# Tuning a nanobody against a nucleotidyltransferase substrate binding protein like protein

The target is a bacterial nucleotidyltransferase substrate binding protein like protein.

Target sequence: MYDLSLLKEKLQQINDALSRIEKRSSAVKAPADFMKTDANQDKLDAIAMLLIAIGESFKKIDKETEGSFLKKYPEIDWKGVIGVRHVLAHDYFDIDVEEIYKICKQDIPVLRKVISRMLSEMK

Starting nanobody, numbered sequentially rather than by an antibody scheme: QVQLVETGGGLVQPGGSLRLSCTASGYTFSFHSANWVRQAPGKGLEWLSGISSDGLYTYYVDSVKGRFTISRDNAKNTLYLQMNSLQPDDTAVYFCARGSWTVIFTEDFAYWGQGTQVTVSS

The predicted pose of the binder on its target:
């Protein structure tokens, strides 16, 4: 049995992290823009860190709910979300800027909608 | 570089079966969802089926539900589509497409194979 109040708090923390990713990526119009300035490279690094933290947070949720919560939302590839670190780079110095850009523009909005639905269904 | 190669198409009679394969390279196949789409002559692309990165969740468009089965073998970097009870309306070029990070059936595929022709005719 898991504590719904703690689960809701973790989901709200994930939602805040998603908002921070959206904010940092809002002015980026193409993958190459991430590499144009030191400030944009700092944004890229912060986004990668936030994505990893989101993945680890969902891993903890899945463990604490014994797999019973995330499977209610099968439209999301939860193994992919939890394992995001394997998507972000080909090796230590080969960050996949194209993938991070696609995640920011395509996946983050979808994940935010699912989190909103999770929170609304836990009233 | 990302590559997707479809095989297994051909000519088959109505009611027949075919199994399509798609071999992926140039990325970590086991951490991405995968999809089959088709394009009939003179038509737009139609999404058919998607499968999660671990293979536990599958999705189908209604027109192929019960007739087509998507599966994957992550050890072989291969996606499959078993097609049964084929009808002339199934005639199309079939493509595999790399899915998104979080969404199994996305509308925005960045990487596509060359396609394999399936023709269902008497």
């Amino acid at each position: 049995m898991y504590d719904l109040s703690l689960l809701k708090e973790k989901l709200q923390q994930i939602n805040d992290a998603l908002s921070r990713i959206e904010k940092r990526s809002s002015a980026v119009k193409a993958p190459a823009d991430f590499m144009k300035t030191d400030a944009n490279q700092d944004k890229l690094d912060a986004i990668a860190m936030l994505l990893i933290a989101i993945g680890e947070s969902f891993k903890k949720i899945d463990k604490e709910t014994e797999g019973s919560f995330l499977k209610k939302y099968p439209e999301i590839d939860w193994k992919g979300v939890i394992g995001v670190r394997h998507v972000l780079a080909h090796d230590y110095f080969d960050i996949d800027v194209e993938e991070i850009y696609k995640i920011c523009k395509q996946d983050i909005p979808v994940l935010r909608k699912v989190i909103s639905r999770m929170l609304s269904e836990m009233k | 570089q990302v590559q997707l190669v479809e095989t297994g198409g051909g000519l088959v009679q109505p009611g027949g079966s075919l199994r399509l394969s798609c071999t992926a390279s140039g990325y970590t196949f086991s951490f991405h969802s995968a999809n089959w789409v088709r394009q009939a002559p003179g038509k737009g692309l139609e999404w058919l089926s998607g499968i999660s990165s671990d293979g536990l969740y599958t999705y189908y468009v209604d027109s192929v539900k019960g007739r087509f089965t998507i599966s994957r073998d992550n050890a072989k970097n291969t996606l499959y589509l078993q097609m049964n009870s084929l009808q002339p309306d199934d005639t199309a070029v079939y493509f595999c497409a790399r899915g998104s990070w979080t969404v199994i059936f996305t509308e925005d595929f960045a990487y596509w194979g060359q396609g394999t022709q399936v023709t269902v005719s008497s």

Every structure described here, like every gain, loss or tie in binding, is computed rather than measured.

## Step 1: Ser52Ala and Ser53His

Is the Ser52Ala, Ser53His variant predicted to bind less or more avidly than the starting design?

Result: Less avidly. Both changes remove a hydroxyl from the binder's CDR2 loop. Neither design can be placed reliably on the target, so contacts offer no explanation. The starting design remains the running best.

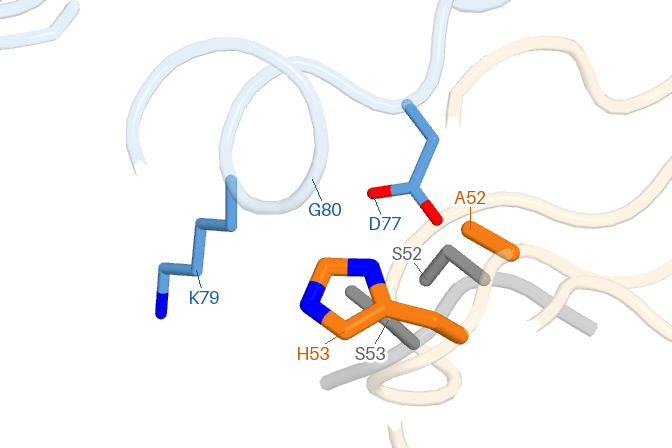
Ser53His and Ser52Ala with target Asp77, Lys79 and Gly80, with old side chains gray, new ones orange and target residues blue. Each close-up shows one of several predicted models, with close polar atoms joined by dashes; the text follows the consensus of the predictions, so the two can differ.

## Step 2: Ser53Tyr and Ala110Tyr

Should Ser53Tyr with Ala110Tyr be expected to bind more tightly or more loosely than the running best?

Result: More loosely, so both are dropped. Aromatic rings replace small side chains in CDR2 and CDR3, but the binding geometry is too uncertain to show what they meet.

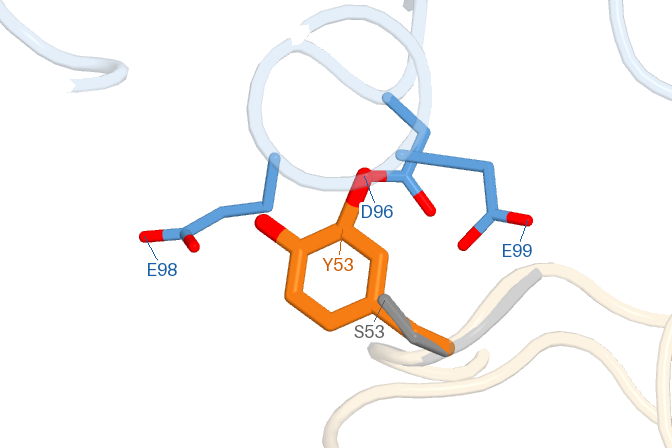
Ser53Tyr with target Asp96, Glu98 and Glu99, the old binder overlaid on the new pose.

## Step 3: Ser53His, Trp101Ile, Thr102Met and Tyr111Trp

Is a variant with Ser53His, Trp101Ile, Thr102Met and Tyr111Trp worth synthesizing for tighter binding?

Result: Probably not; predicted binding looks about the same. One CDR2 change and three in CDR3 still leave the binder without a well-defined position, so the tie says little about any one residue. None is kept.

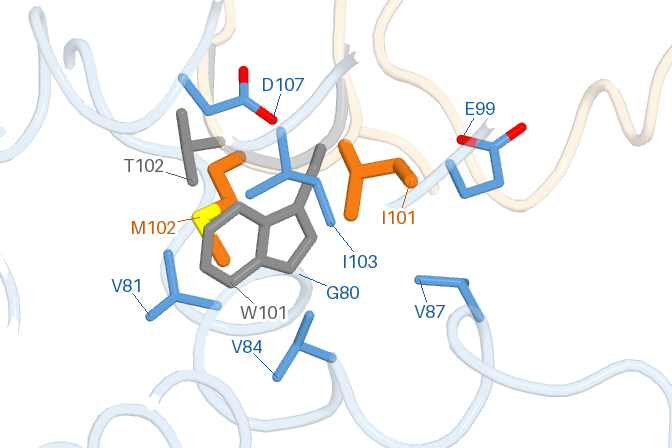
Trp101Ile and Thr102Met with target Gly80, Val81, Val84, Val87, Glu99, Ile103 and Asp107.

## Step 4: Trp101His

Is the Trp101His variant modelled to bind less or more avidly than the running best?

Result: Less avidly, and tryptophan stays. Histidine gives CDR3 a smaller, more polar ring. Lost hydrophobic surface may be the cost, though there are no dependable contacts to confirm it.

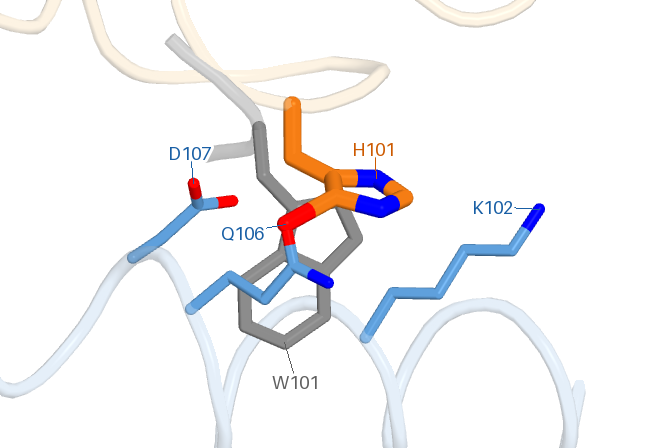
Trp101His with target Lys102, Gln106 and Asp107, the old binder overlaid on the new pose.

## Step 5: Ile104Leu

Does Ile104Leu make predicted binding tighter or looser than that of the running best?

Result: Looser, so it is discarded. This CDR3 change only moves a branch along the side chain, and with both placements uncertain, its effect goes unexplained.

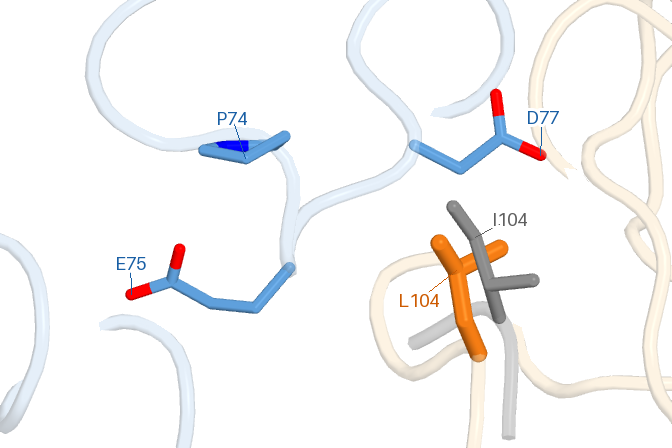
Ile104Leu with target Pro74, Glu75 and Asp77.

## Step 6: Ser33Thr, Tyr59Phe, Arg98Ser and Asp108Met

If tighter binding is the goal, is Ser33Thr with Tyr59Phe, Arg98Ser and Asp108Met worth making?

Result: No, it is predicted to bind worse. The changes span all three binding loops and remove two charges from CDR3. With no trustworthy complex to inspect, none can be singled out, and the starting design stands.

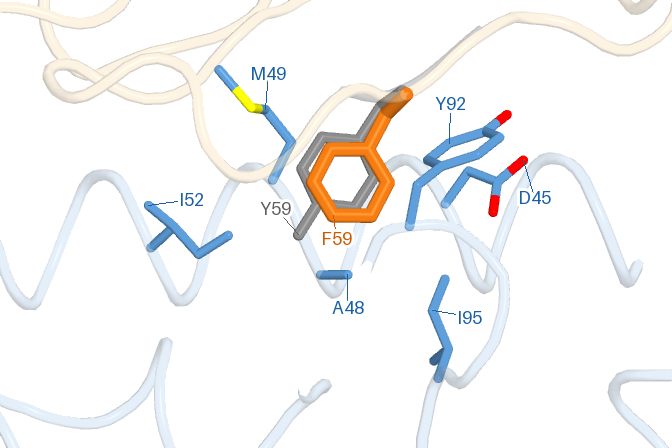
Tyr59Phe with target Asp45, Ala48, Met49, Ile52, Tyr92 and Ile95, the old binder overlaid on the new pose.

## Step 7: Val103Met

Is the Val103Met variant expected to bind less or more avidly than the running best?

Result: More avidly, and it becomes the running best. With valine the binder has no clear placement; now it does, with Met103 in CDR3 resting against target Glu75 and Val110. The longer, flexible side chain plausibly reaches nonpolar surface that valine cannot.

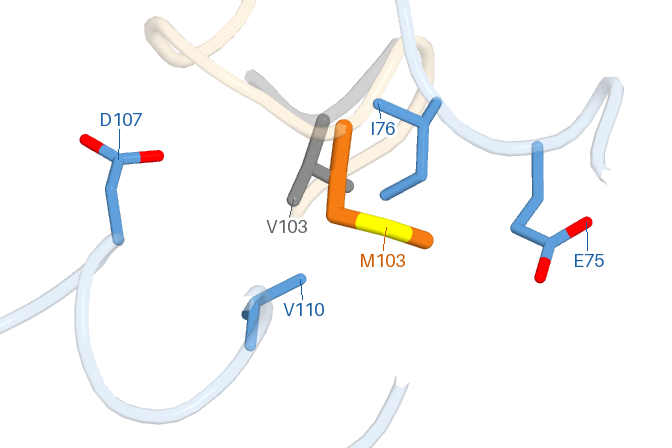
Val103Met with target Glu75, Ile76, Asp107 and Val110.

## Step 8: Ser30Glu and Phe105Asp

Is Ser30Glu with Phe105Asp computed to bind more tightly or more loosely than the running best?

Result: Far more tightly, and both are carried forward. In CDR1, Glu30 keeps serine's backbone hydrogen bond to target Lys79 and adds a salt bridge to that lysine. Binder position 105 makes no lasting target contact before or after.

CDR3 also rearranges its contacts. Trp101 takes over from Thr102 in pairing with the backbone of target Asp77, and loses its hydrogen bond to target Gly80. Thr102 trades packing against target Asp107 for Val110, while Met103 gains a backbone pairing with target Glu75. The charge pair and the shifted loop may both help, but neither change is tested alone.

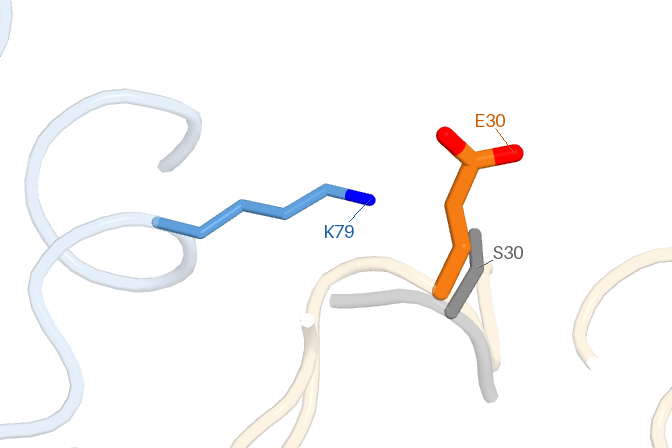
Ser30Glu with target Lys79.

## Step 9: Thr28Pro, His32Tyr, Tyr57Asn and Ile104Pro

Is a variant with Thr28Pro, His32Tyr, Tyr57Asn and Ile104Pro worth synthesizing for a tighter hold?

Result: Yes, likely so; predicted binding improves and all four are kept. In CDR1, Pro28 gives up threonine's hydrogen bond to the backbone of target His86 and lies against Val87. Tyr32 retains histidine's packing with target Val87 and Glu99 and adds a hydrogen bond to Glu99, a natural partner for its hydroxyl.

In CDR2, Asn57 only grazes target Pro74, where tyrosine packed. In CDR3, Pro104 loses isoleucine's faint contact with target Glu75. The contacts suggest a CDR1 contribution, but the credit belongs to the group.

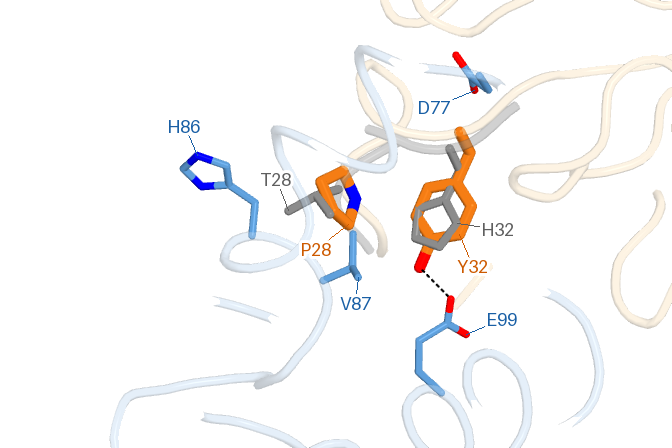
His32Tyr and Thr28Pro with target Asp77, His86, Val87 and Glu99.

## Step 10: Ser100His

Is the Ser100His variant predicted to bind less or more avidly than the running best?

Result: About equally avidly, so serine stays. This CDR3 serine only brushes target Asp77, Lys102 and Asp107, whereas histidine hydrogen-bonds to target Glu99 and leans on Glu99 and Lys102. The added contacts bring no clear gain, perhaps because taking polar groups out of water offsets them.

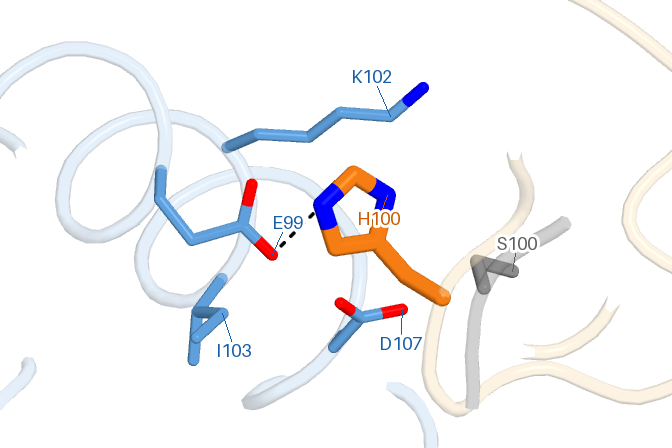
Ser100His with target Glu99, Lys102, Ile103 and Asp107.

## Step 11: Ala34Met and Thr102Ala

Is Ala34Met with Thr102Ala modelled to bind more tightly or more loosely than the running best?

Result: More tightly, and both join the running best. In CDR3, Thr102 by now only skims target Glu75, Asp107 and Val110, while alanine's small methyl group settles against nonpolar Val110. Position 34 in CDR1 has no stable target contact either way, though methionine could support the loop from within. Their shares cannot be separated.

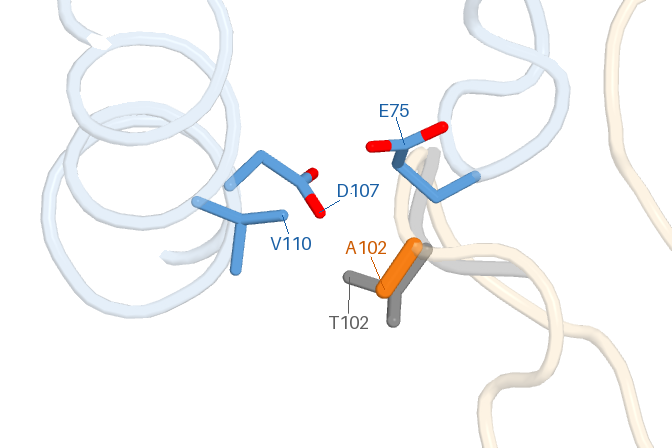
Thr102Ala with target Glu75, Asp107 and Val110.

## Step 12: Ser53Arg

Is the Ser53Arg variant worth synthesizing if the goal is tighter binding?

Result: No, it is predicted to bind far worse and is dropped. Ser53 in CDR2 hydrogen-bonds to target Asp77 through both backbone and side chain, and also to the backbone of target Gly80. With arginine, the binder can no longer be placed reliably. Although its charge complements aspartate, arginine is probably too bulky this close to the target's backbone.

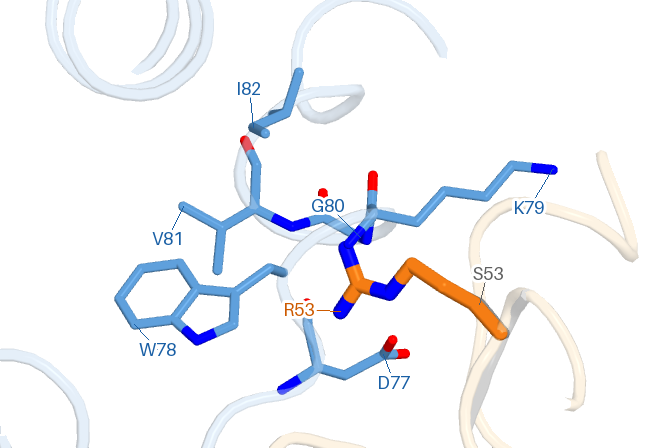
Ser53Arg with target Asp77 through Ile82, the variant overlaid on the earlier pose.

## Step 13: Phe31Tyr and Met103Gln

Is Phe31Tyr with Met103Gln expected to bind less or more avidly than the running best?

Result: Far less avidly, and neither is kept. Tyr31 in CDR1 preserves phenylalanine's packing against target Lys79, Gly83 and His86, and adds a hydrogen bond to His86. Gln103 keeps the backbone pairing with target Glu75 but loses methionine's packing against Glu75 and Asp77. That loss may explain the decline, though a cost from burying the new hydroxyl cannot be excluded.

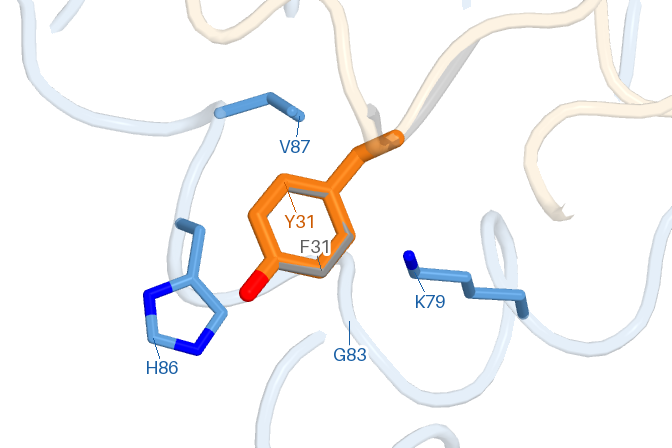
Phe31Tyr with target Lys79, Gly83, His86 and Val87.

## Step 14: Ser33Ile and Ser53Arg

Do Ser33Ile and Ser53Arg make computed binding tighter or looser than that of the running best?

Result: Much looser, so both serines stay. Ser33 in CDR1 hydrogen-bonds through its backbone to target Asp77, which Ser53 also holds; the variant has no dependable placement. Ser53Arg alone already causes a large loss, so this step reveals little about isoleucine.

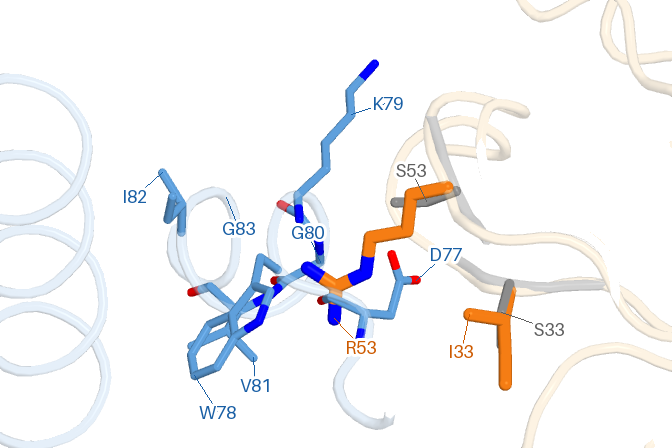
Ser53Arg and Ser33Ile with target Asp77 through Gly83, the variant overlaid on the earlier pose.

## Step 15: Glu30Trp, Tyr32Met, Ala102Ile and Met103Lys

For tighter binding, is Glu30Trp with Tyr32Met, Ala102Ile and Met103Lys worth making?

Result: No, predicted binding is far worse, and the set is rejected. In CDR1 it removes the groups that form the salt bridge to target Lys79 and the hydrogen bond to target Glu99. In CDR3 it enlarges the residue facing target Val110 and replaces the methionine lying along target Glu75 and Asp77 with a charge. Any of these could matter, and the new complex is too uncertain to tell.

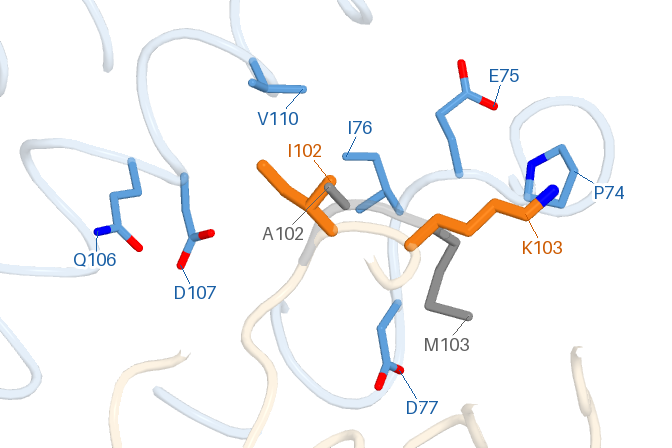
Met103Lys and Ala102Ile with target Pro74 through Asp77, Gln106, Asp107 and Val110.

## Step 16: Ser53His and Trp101Asn

Is Ser53His with Trp101Asn predicted to bind less or more avidly than the running best?

Result: Far less avidly, and both are discarded. The binder's Trp101 nestles among target Gly80, Val81, Val84, Ile103, Asp107, Ile108 and Leu111, a largely hydrophobic site formed by helices. Asparagine is probably too small and polar to fill it, while histidine may disrupt Ser53's hydrogen bonds. The variant has no clear placement, and either change could be responsible.

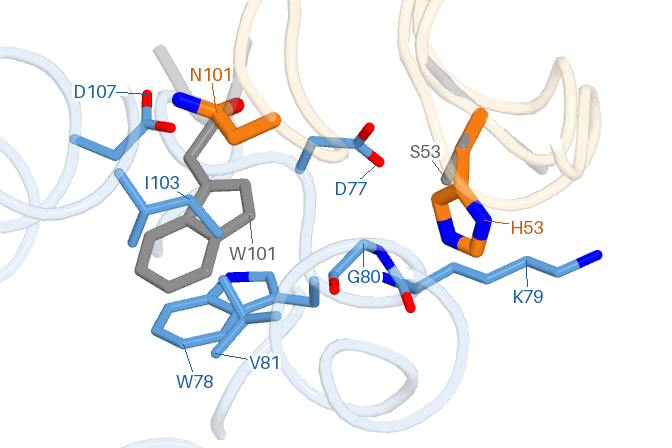
Trp101Asn and Ser53His with target Asp77 through Val81, Ile103 and Asp107, the variant overlaid on the earlier pose.

## Step 17: Asp108Ser

Is the Asp108Ser variant expected to bind more tightly or more loosely than the running best?

Result: Neither; it is predicted to bind about as well, and aspartate stays. Both residues make only glancing contact with target Gln106, suggesting that this CDR3 position contributes little directly.

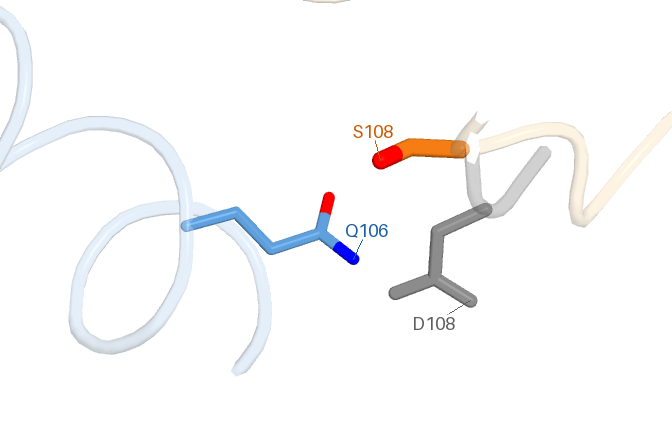
Asp108Ser with target Gln106.

## The overall best design

The design from step 11 is the overall best, with a confidently modelled interface and far better predicted binding than the start. It carries Thr28Pro, Ser30Glu, His32Tyr, Ala34Met, Tyr57Asn, Thr102Ala, Val103Met, Ile104Pro and Phe105Asp.

Final sequence: QVQLVETGGGLVQPGGSLRLSCTASGYPFEFYSMNWVRQAPGKGLEWLSGISSDGLNTYYVDSVKGRFTISRDNAKNTLYLQMNSLQPDDTAVYFCARGSWAMPDTEDFAYWGQGTQVTVSS

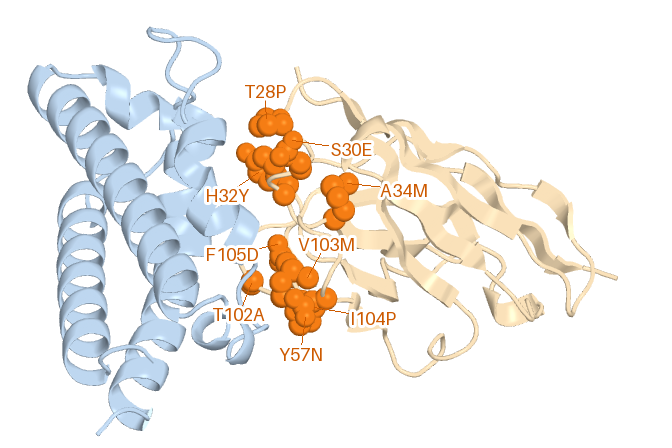
The final complex, with the target pale blue, the binder pale orange and side chains that differ from the start as orange spheres.

## What this target wants from a binder

In CDR3, the predictions favor a large hydrophobic anchor, Trp101, against the target's helices, followed by a small Ala102 against target Val110 and a flexible, nonpolar Met103 along the target's loop. The backbones of Trp101 and Met103 pair with those of target Asp77 and Glu75. Nearby, binder Arg98 forms a salt bridge with target Glu99, and Ser100 hydrogen-bonds to target Asp107 in the final model.

In CDR1, they favor an acidic residue at 30 for target Lys79, aromatic rings at 31 and 32 over helical surface, with Tyr32 bonding to target Glu99, and Pro28 against target Val87. Binder Ser33 and a small, hydrogen-bonding Ser53 hold target Asp77, while Asp54 meets target Lys79 and Tyr59 bonds to the backbone of target Pro74. Of the retained changes, only Val103Met is tested alone.

The predictions argue against bulk at binder position 53, smaller polar residues at 101 and, less certainly, polar or charged residues at 103. They also caution against trusting an extra hydrogen bond on its own, especially when existing packing is lost alongside it.